The target was a bacterial DUF4258 domain-containing protein.

Target sequence: MDLEIYQKLCSKSKILWTQHCLQRMQERDISRADVKNGIATGEIIEDYPEDYPNPSCLIFGYNVNGQILHIVAGCDNINIYIITAYYPDTKKFEDDLKTRRKR

Starting binder sequence: SRRYTRDELIALVKRIFEKKIEAVRERDPDAAEAKYSDDFIAMFVDAFAESKGKKGAVSVEPDGTITIDMAALEAPTGRPSARFMVLILRDAQ

Predicted starting complex, target first:
């Protein structure tokens, strides 16, 4: 249900980008199209209902070339806020890149 | 009704973030850095102002100040970002 809201807003280009986020994406070779495709192909793998100022989640998806992408985003039912995006590795996640390792 | 500059609202949000950000930082330092950035906080404040709340509880004046009718905002609107702003504004009292 929450993912459908993200995908609906994404299809309408209701996405807010900050310069901070765009700068980090550029450094990581992640385009806005990669993030949009990640949301469209993705699934929510962690939910952060207690996050401030808005609830947020971690989305597992695929960039436009089929590489796995992690996207941290929040939503207020009007816009998606992209908090950050990165290519995950196995330091913090199991080999499926979906299950966070225990500390 | 109460009237705030944009910068006053940004400062209030930033003060609350300082109290809450450590749990996010422990989980994901990259996400914490992004959330504490000035442009993310400004984006949240601007989105709140654009939402206008139910029944015009939030309005942006021609000079850019933001007028908030606290009684109307606290009515059952159901909008999550408005609810968080109510909590922030109440804490600032």
């Amino acid at each position: 249900m929450d993912l459908e809201i993200y995908q609906k807003l994404c299809s309408k280009s209701k996405i807010l980008w900050t310069q901070h986020c765009l700068q980090r994406m550029q450094e990581r070779d992640i385009s806005r199209a990669d993030v949009k495709n990640g949301i469209a192909t993705g699934e929510i793998i962690e939910d952060y209902p207690e996050d401030y100022p808005n609830p947020s989640c971690l989305i597992f998806g695929y960039n436009v070339n089929g590489q796995i992408l992690h996207i941290v985003a929040g939503c207020d039912n009007i816009n998606i806020y992209i908090i950050t995006a990165y290519y995950p590795d196995t330091k913090k996640f199991e080999d499926d890149l979906k299950t966070r390792r225990k500390r | 009704s109460r009237r705030y500059t944009r910068d006053e609202l940004i400062a209030l949000v930033k003060r609350i973030f300082e109290k809450k950000i450590e749990a996010v930082r422990e989980r994901d330092p990259d996400a914490a850095e992004a959330k504490y950035s000035d442009d993310f906080i400004a984006m949240f404040v601007d989105a709140f102002a654009e939402s206008k709340g139910k029944k015009g509880a939030v309005s942006v004046e021609p000079d850019g100040t933001i007028t908030i009718d606290m009684a109307a905002l606290e009515a059952p609107t159901g909008r999550p970002s408005a609810r968080f702003m109510v909590l922030i504004l109440r804490d600032a009292q």

All structures here were computed, and every effect on binding is a prediction drawn from them rather than a measurement.

## Arg27→Val

In the starting design, which served as the first reference, binder Arg27 in helix 1 lay against target Tyr48, formed a salt bridge with target Asp51 and hydrogen-bonded to the backbone of target Arg100. Mutating it to valine was predicted to impair binding severely, and arginine was retained.

The mutant could not be placed on the target with confidence, so its contacts were unknown. A short, uncharged valine presumably could not replace arginine's polar links.

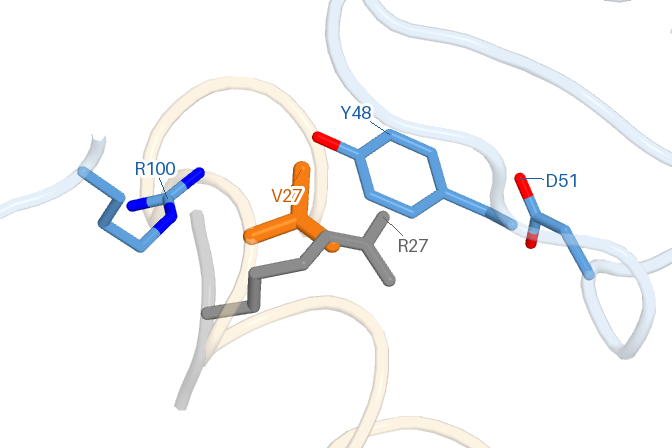
Arg27→Val is shown with the old side chain in gray, the new one in orange and target Tyr48, Asp51 and Arg100 in blue. Dashes in these pictures mark polar contacts in a single prediction; the text follows the consensus of the predictions, so the two can differ.

## Phe17→Met

Binder Phe17, also in helix 1, rested against target Tyr52. With methionine in its place, predicted affinity rose, and this mutant became the reference.

Met17 kept the Tyr52 contact and also reached target Pro53, while binder Asp28 lost its hydrogen bond to target Tyr86. A flexible hydrophobic chain may have followed this target loop more closely than a rigid ring did.

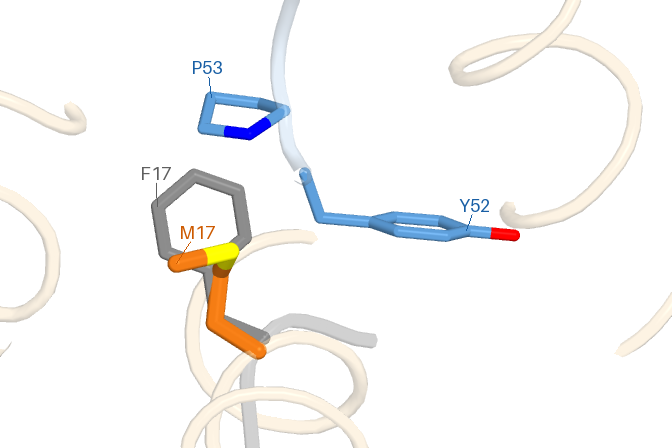
Phe17→Met is shown beside target Tyr52 and Pro53.

## Ile88→Val

Ile88 in binder helix 5 had no consistent contact with the target. Shortening it to valine was predicted to boost binding, and the mutation was carried forward.

Val88 did not engage the target either, but its binder neighbor Leu87 now leaned on target Tyr52. Any benefit was probably indirect, perhaps through a small change in how helix 5 settled.

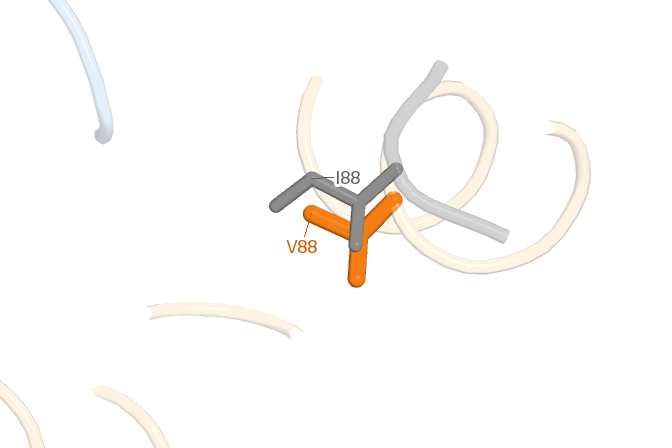
Ile88→Val is shown with no target residue near enough to be drawn.

## Met43→Phe

From binder helix 3, Met43 touched target Leu16, Thr18 and Tyr81. The phenylalanine mutant ranked worse than the reference and was dropped.

Phe43 met the same target residues, but the surrounding contacts shifted. Binder Ala47 left target Tyr81 and binder Leu87 left target Tyr52, while binder Asp30 gained a salt bridge to target Arg24 and binder Phe44 reached target Asn54. The stiff ring may have fitted only by displacing other parts of the interface.

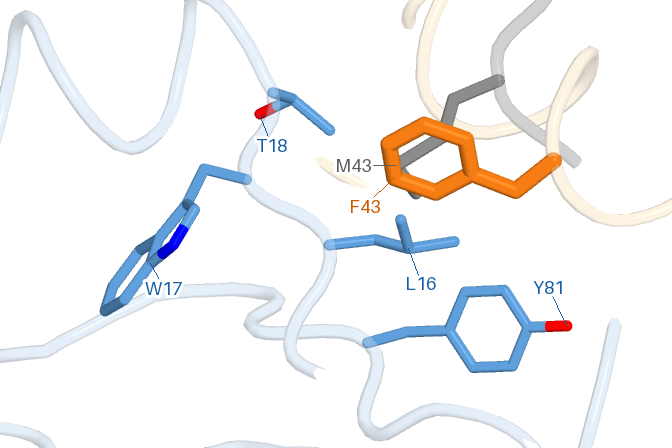
Met43→Phe is shown among target Leu16, Trp17, Thr18 and Tyr81.

## Phe44→Val

The next residue in binder helix 3, Phe44, sat against target Pro53. Predicted affinity fell when it became valine, so phenylalanine stayed.

Val44 still touched Pro53, and the pattern of contacts did not explain the drop. Aromatic rings often stack favorably on proline, and a small branched side chain may have been a poor substitute.

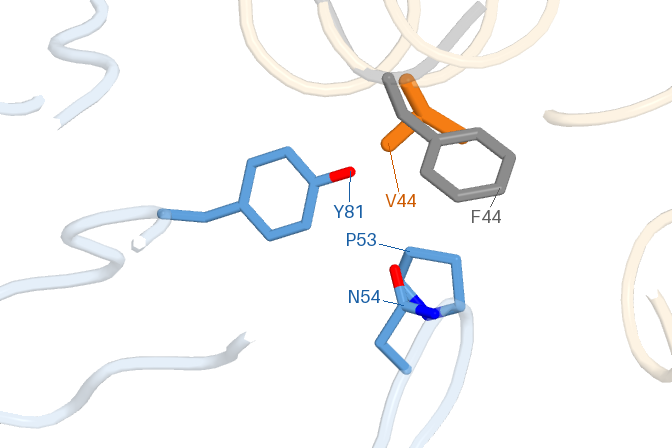
Phe44→Val is shown with target Pro53, Asn54 and Tyr81.

## Ala31→Leu

Ala31 in binder helix 2 only grazed Val72, Ile83 and Thr84 on the target's strands. Leucine here was predicted to be very harmful and was not kept.

Leu31 made fuller contact with Val72 and Ile83. However, binder Asp30 lost both its hydrogen bond and its packing with target Thr84, and binder Arg27 lost its bond to the backbone of target Arg100. The larger side chain probably acted as a wedge, gaining local hydrophobic contact at the expense of nearby polar links.

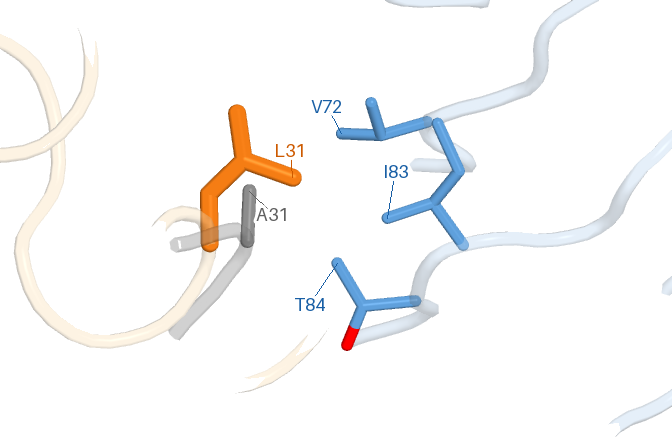
Ala31→Leu is shown facing target Val72, Ile83 and Thr84.

## Lys20→His

Binder Lys20 in helix 1 lay along target Tyr52. The histidine mutant ranked about level with the reference, which remained in place.

His20 also lay on Tyr52, suggesting that either side chain could supply this contact. Elsewhere, binder Arg27 no longer sat close to the like charge of target Arg100, and binder Ser37 lost touch with target His20, with no evident net effect.

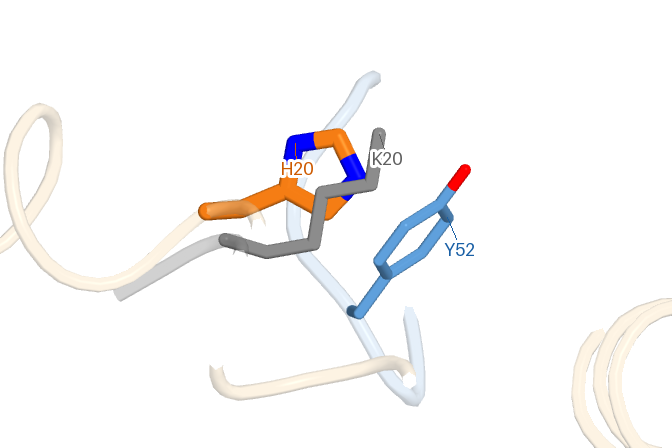
Lys20→His is shown next to target Tyr52.

## Arg79→Asn

Arg79, in a binder loop, contacted target Ile78. Its replacement by asparagine was predicted to improve binding, and the mutant took over as the reference.

Asn79 only brushed target Asp76 and Ile78, but nearby binder Ser81 gained a hydrogen bond to target Asn54. Removing the long arginine may have let this stretch of the binder sit more favorably against the target's loops.

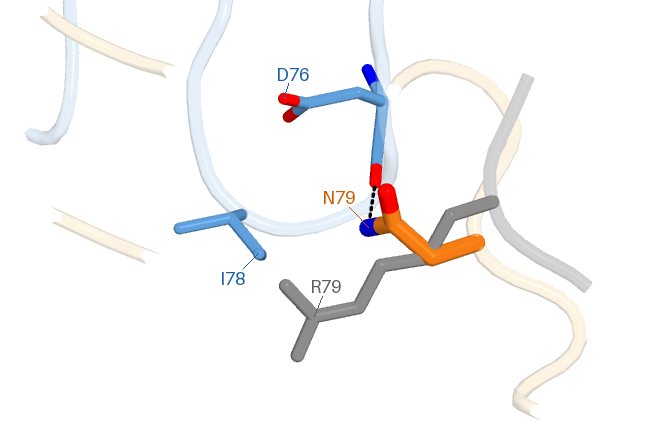
Arg79→Asn is shown near target Asp76 and Ile78.

## Lys52→Phe

Binder Lys52 in helix 3 made no lasting contact with the target. Phenylalanine at this position was predicted to be helpful, and it joined Met17, Asn79 and Val88 in the reference.

Both Phe52 and its binder neighbor Ser51 now pressed against target Ile78, and the hydrogen bond from binder Asp28 to target Tyr86 returned. The ring probably extended the interface by covering a hydrophobic side chain that lysine had not engaged.

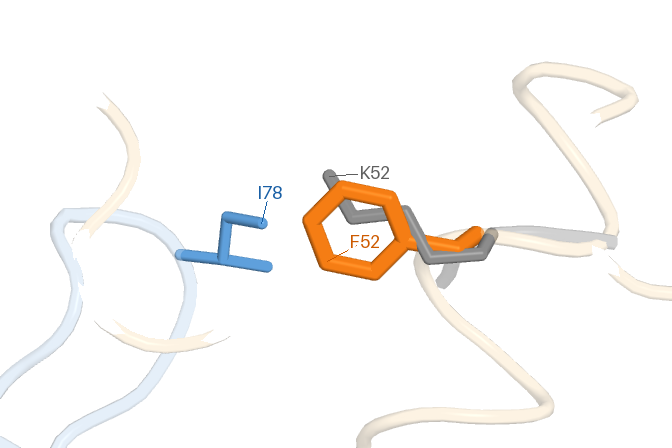
Lys52→Phe is shown alongside target Ile78.

## Lys20→Ala

In the updated reference, binder Lys20 touched target Tyr52 and also hydrogen-bonded to the backbone of target Glu50. Trimming it to alanine was predicted to be harmless but brought no gain, so lysine remained.

Ala20 lacked the hydrogen bond and scarcely reached Tyr52, while binder Met17 regained a contact with that ring which had lapsed in the reference. Together with the histidine mutant, this suggested that the lysine contributed little, or that its neighbors could compensate.

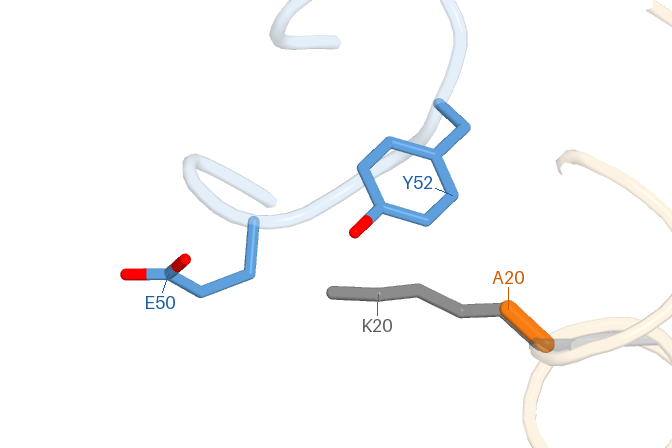
Lys20→Ala is shown with target Glu50 and Tyr52.

## Ile16→Lys

Ile16 in binder helix 1 also bordered target Tyr52. Predicted affinity was essentially unchanged with lysine there, and the mutation was not adopted.

Lys16 maintained the contact, plausibly through the hydrocarbon part of its side chain. Binder Met17 came onto Tyr52 as binder Leu87 came off it, so the packing around this tyrosine seemed able to rearrange at little cost.

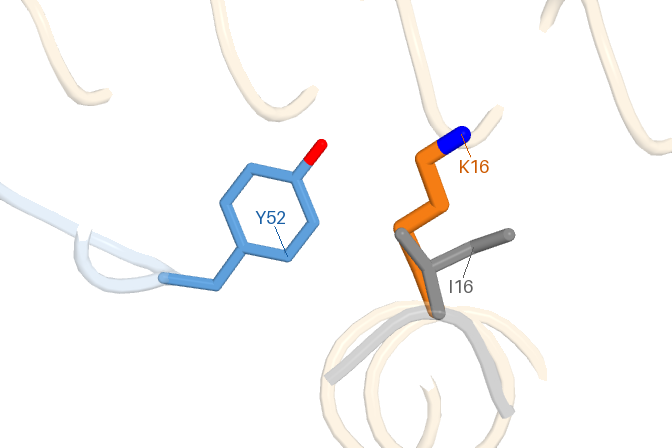
Ile16→Lys is shown beside target Tyr52.

## Lys35→Trp

Binder Lys35 in helix 2 formed a salt bridge with target Asp51, hydrogen-bonded to the backbone of target Tyr52 and lay against target Ile83. Tryptophan was predicted to diminish binding, and the reference kept its lysine.

Trp35 spread over target Asp51, Tyr52, Pro53, Ser56 and Ile83 but made neither polar link. Binder Met17 and Pro80 gained contact with target Tyr52 and Asn54, respectively, while binder Ala47 lost target Tyr81. Broader packing apparently did not make up for the missing charge pair and hydrogen bond.

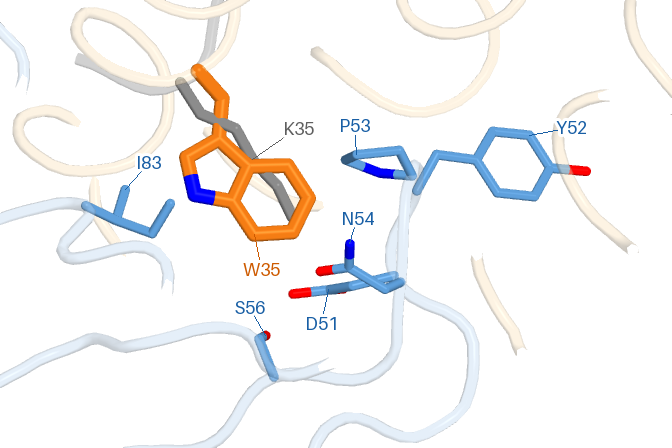
Lys35→Trp is shown among target Asp51, Tyr52, Pro53, Asn54, Ser56 and Ile83.

## Phe40→Tyr

Phe40 in binder helix 3 nestled among target Thr18, Pro53, Tyr81 and Ile83. The tyrosine mutant, which differed only by a hydroxyl group, ranked worse and was set aside.

Tyr40 kept the same partners. Farther away, binder Met17 gained contact with target Tyr52 as binder Ile16 lost it, and binder Lys20 and Asp28 lost their respective hydrogen bonds to target Glu50 and Tyr86. The hydroxyl may have been hard to accommodate in this largely nonpolar site.

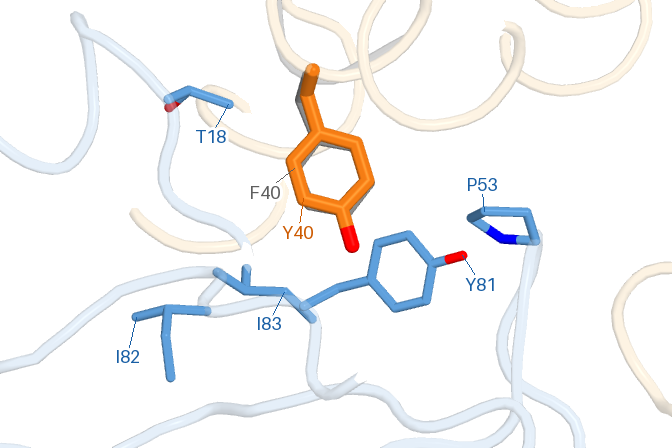
Phe40→Tyr is shown with target Thr18, Pro53, Tyr81, Ile82 and Ile83.

## Phe44→Met

By this stage, binder Phe44 touched target Tyr81 as well as Pro53. Predicted affinity fell sharply with methionine, leaving the reference unchanged.

Met44 held on to Tyr81 but traded Pro53 for target Asn54. Among other shifts, binder Ile16 and Met43 lost contact with target Tyr52 and Trp17, respectively, and binder Arg27 came near the like charge of target Arg100. Since valine had also ranked worse, the position appeared to need a broad aromatic ring rather than hydrophobicity alone.

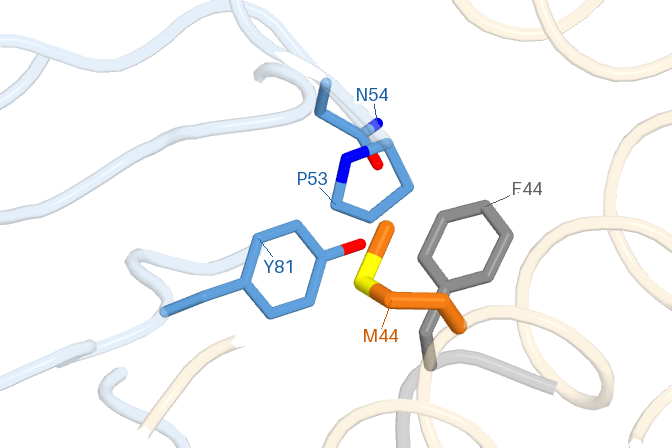
Phe44→Met is shown near target Pro53, Asn54 and Tyr81.

## Glu26→Trp

Glu26 in binder helix 1 made only a glancing contact with target Arg103. The tryptophan mutant ranked far worse and was discarded.

Trp26 merely skimmed target Arg100, and hydrogen bonds were lost from binder Lys20, Asp28 and Asp30 to target Glu50, Tyr86 and Thr84, respectively. The residue's own contacts did not account for so large a drop. Replacing a negative charge near the target's arginine-rich tail with a bulky ring may have unsettled the binder's placement.

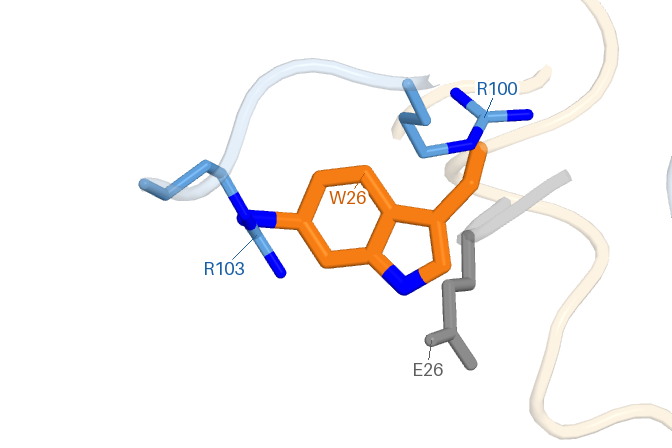
Glu26→Trp is shown with target Arg100 and Arg103, with the old binder superimposed on the new pose.

## Met43→Tyr

Binder Met43 now contacted target Trp17 in addition to Leu16, Thr18 and Tyr81. Tyrosine was predicted to diminish binding greatly, so methionine was retained.

Tyr43 touched only Leu16 and Thr18. Other changes included the loss of binder Ser51's contact with target Ile78 and of the hydrogen bonds to target Glu50 and Tyr86, although binder Asp30 gained a salt bridge to target Arg24. As with phenylalanine, a rigid ring seemed to fit less well than methionine, and the hydroxyl may have worsened the mismatch.

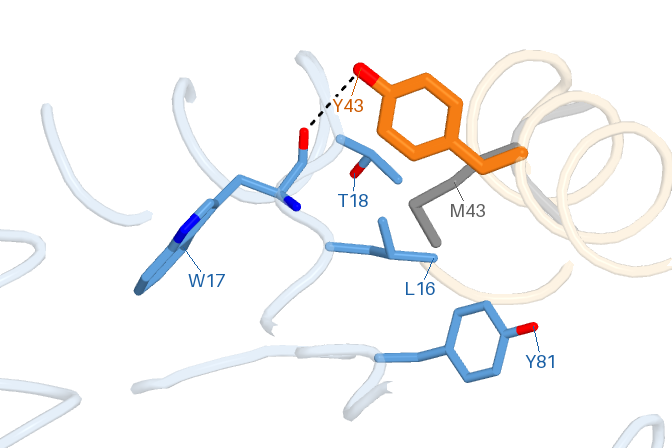
Met43→Tyr is shown among target Leu16, Trp17, Thr18 and Tyr81.

## The resulting design

The best design overall carried Phe17→Met, Lys52→Phe, Arg79→Asn and Ile88→Val. It ranked far better than the starting binder, and its interface was predicted with confidence.

Final binder sequence: SRRYTRDELIALVKRIMEKKIEAVRERDPDAAEAKYSDDFIAMFVDAFAESFGKKGAVSVEPDGTITIDMAALEAPTGNPSARFMVLVLRDAQ

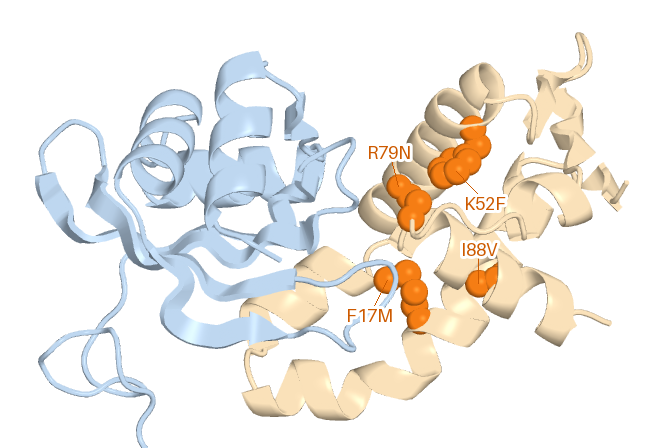
The whole final complex is shown with the target in pale blue, the binder in pale orange and the side chains that differ from the start as orange spheres.

## What the predictions favored

The predictions favored a hydrophobic center on binder helix 3, facing target Leu16 to Thr18, Pro53, Tyr81 and Ile83. Among the residues tried, phenylalanine suited binder positions 40 and 44, and flexible methionine suited position 43. Beside this center, they favored long, positively charged side chains at binder positions 27 and 35, where arginine and lysine paired with target Asp51 and bonded to the target's backbone. Binder Asp30 and Glu33 formed salt bridges with target Arg28 and Arg24, respectively, but were never mutated.

Predicted gains came from around this core: methionine at binder position 17 against target Pro53, an aromatic ring at position 52 over target Ile78, and smaller residues at positions 79 and 88. In the final model, binder Asn79 hydrogen-bonded to the backbone of target Asp76. Binder positions 16 and 20 tolerated the replacements tried.

In the binder, the predictions argued against added bulk at Ala31, tryptophan at Glu26, aromatic rings at Met43, a hydroxyl on Phe40, and loss of the Phe44 ring or of the charges at Arg27 and Lys35. Larger side chains that gained packing while breaking the polar links to target Asp51, Thr84 or Arg100 were predicted to be harmful.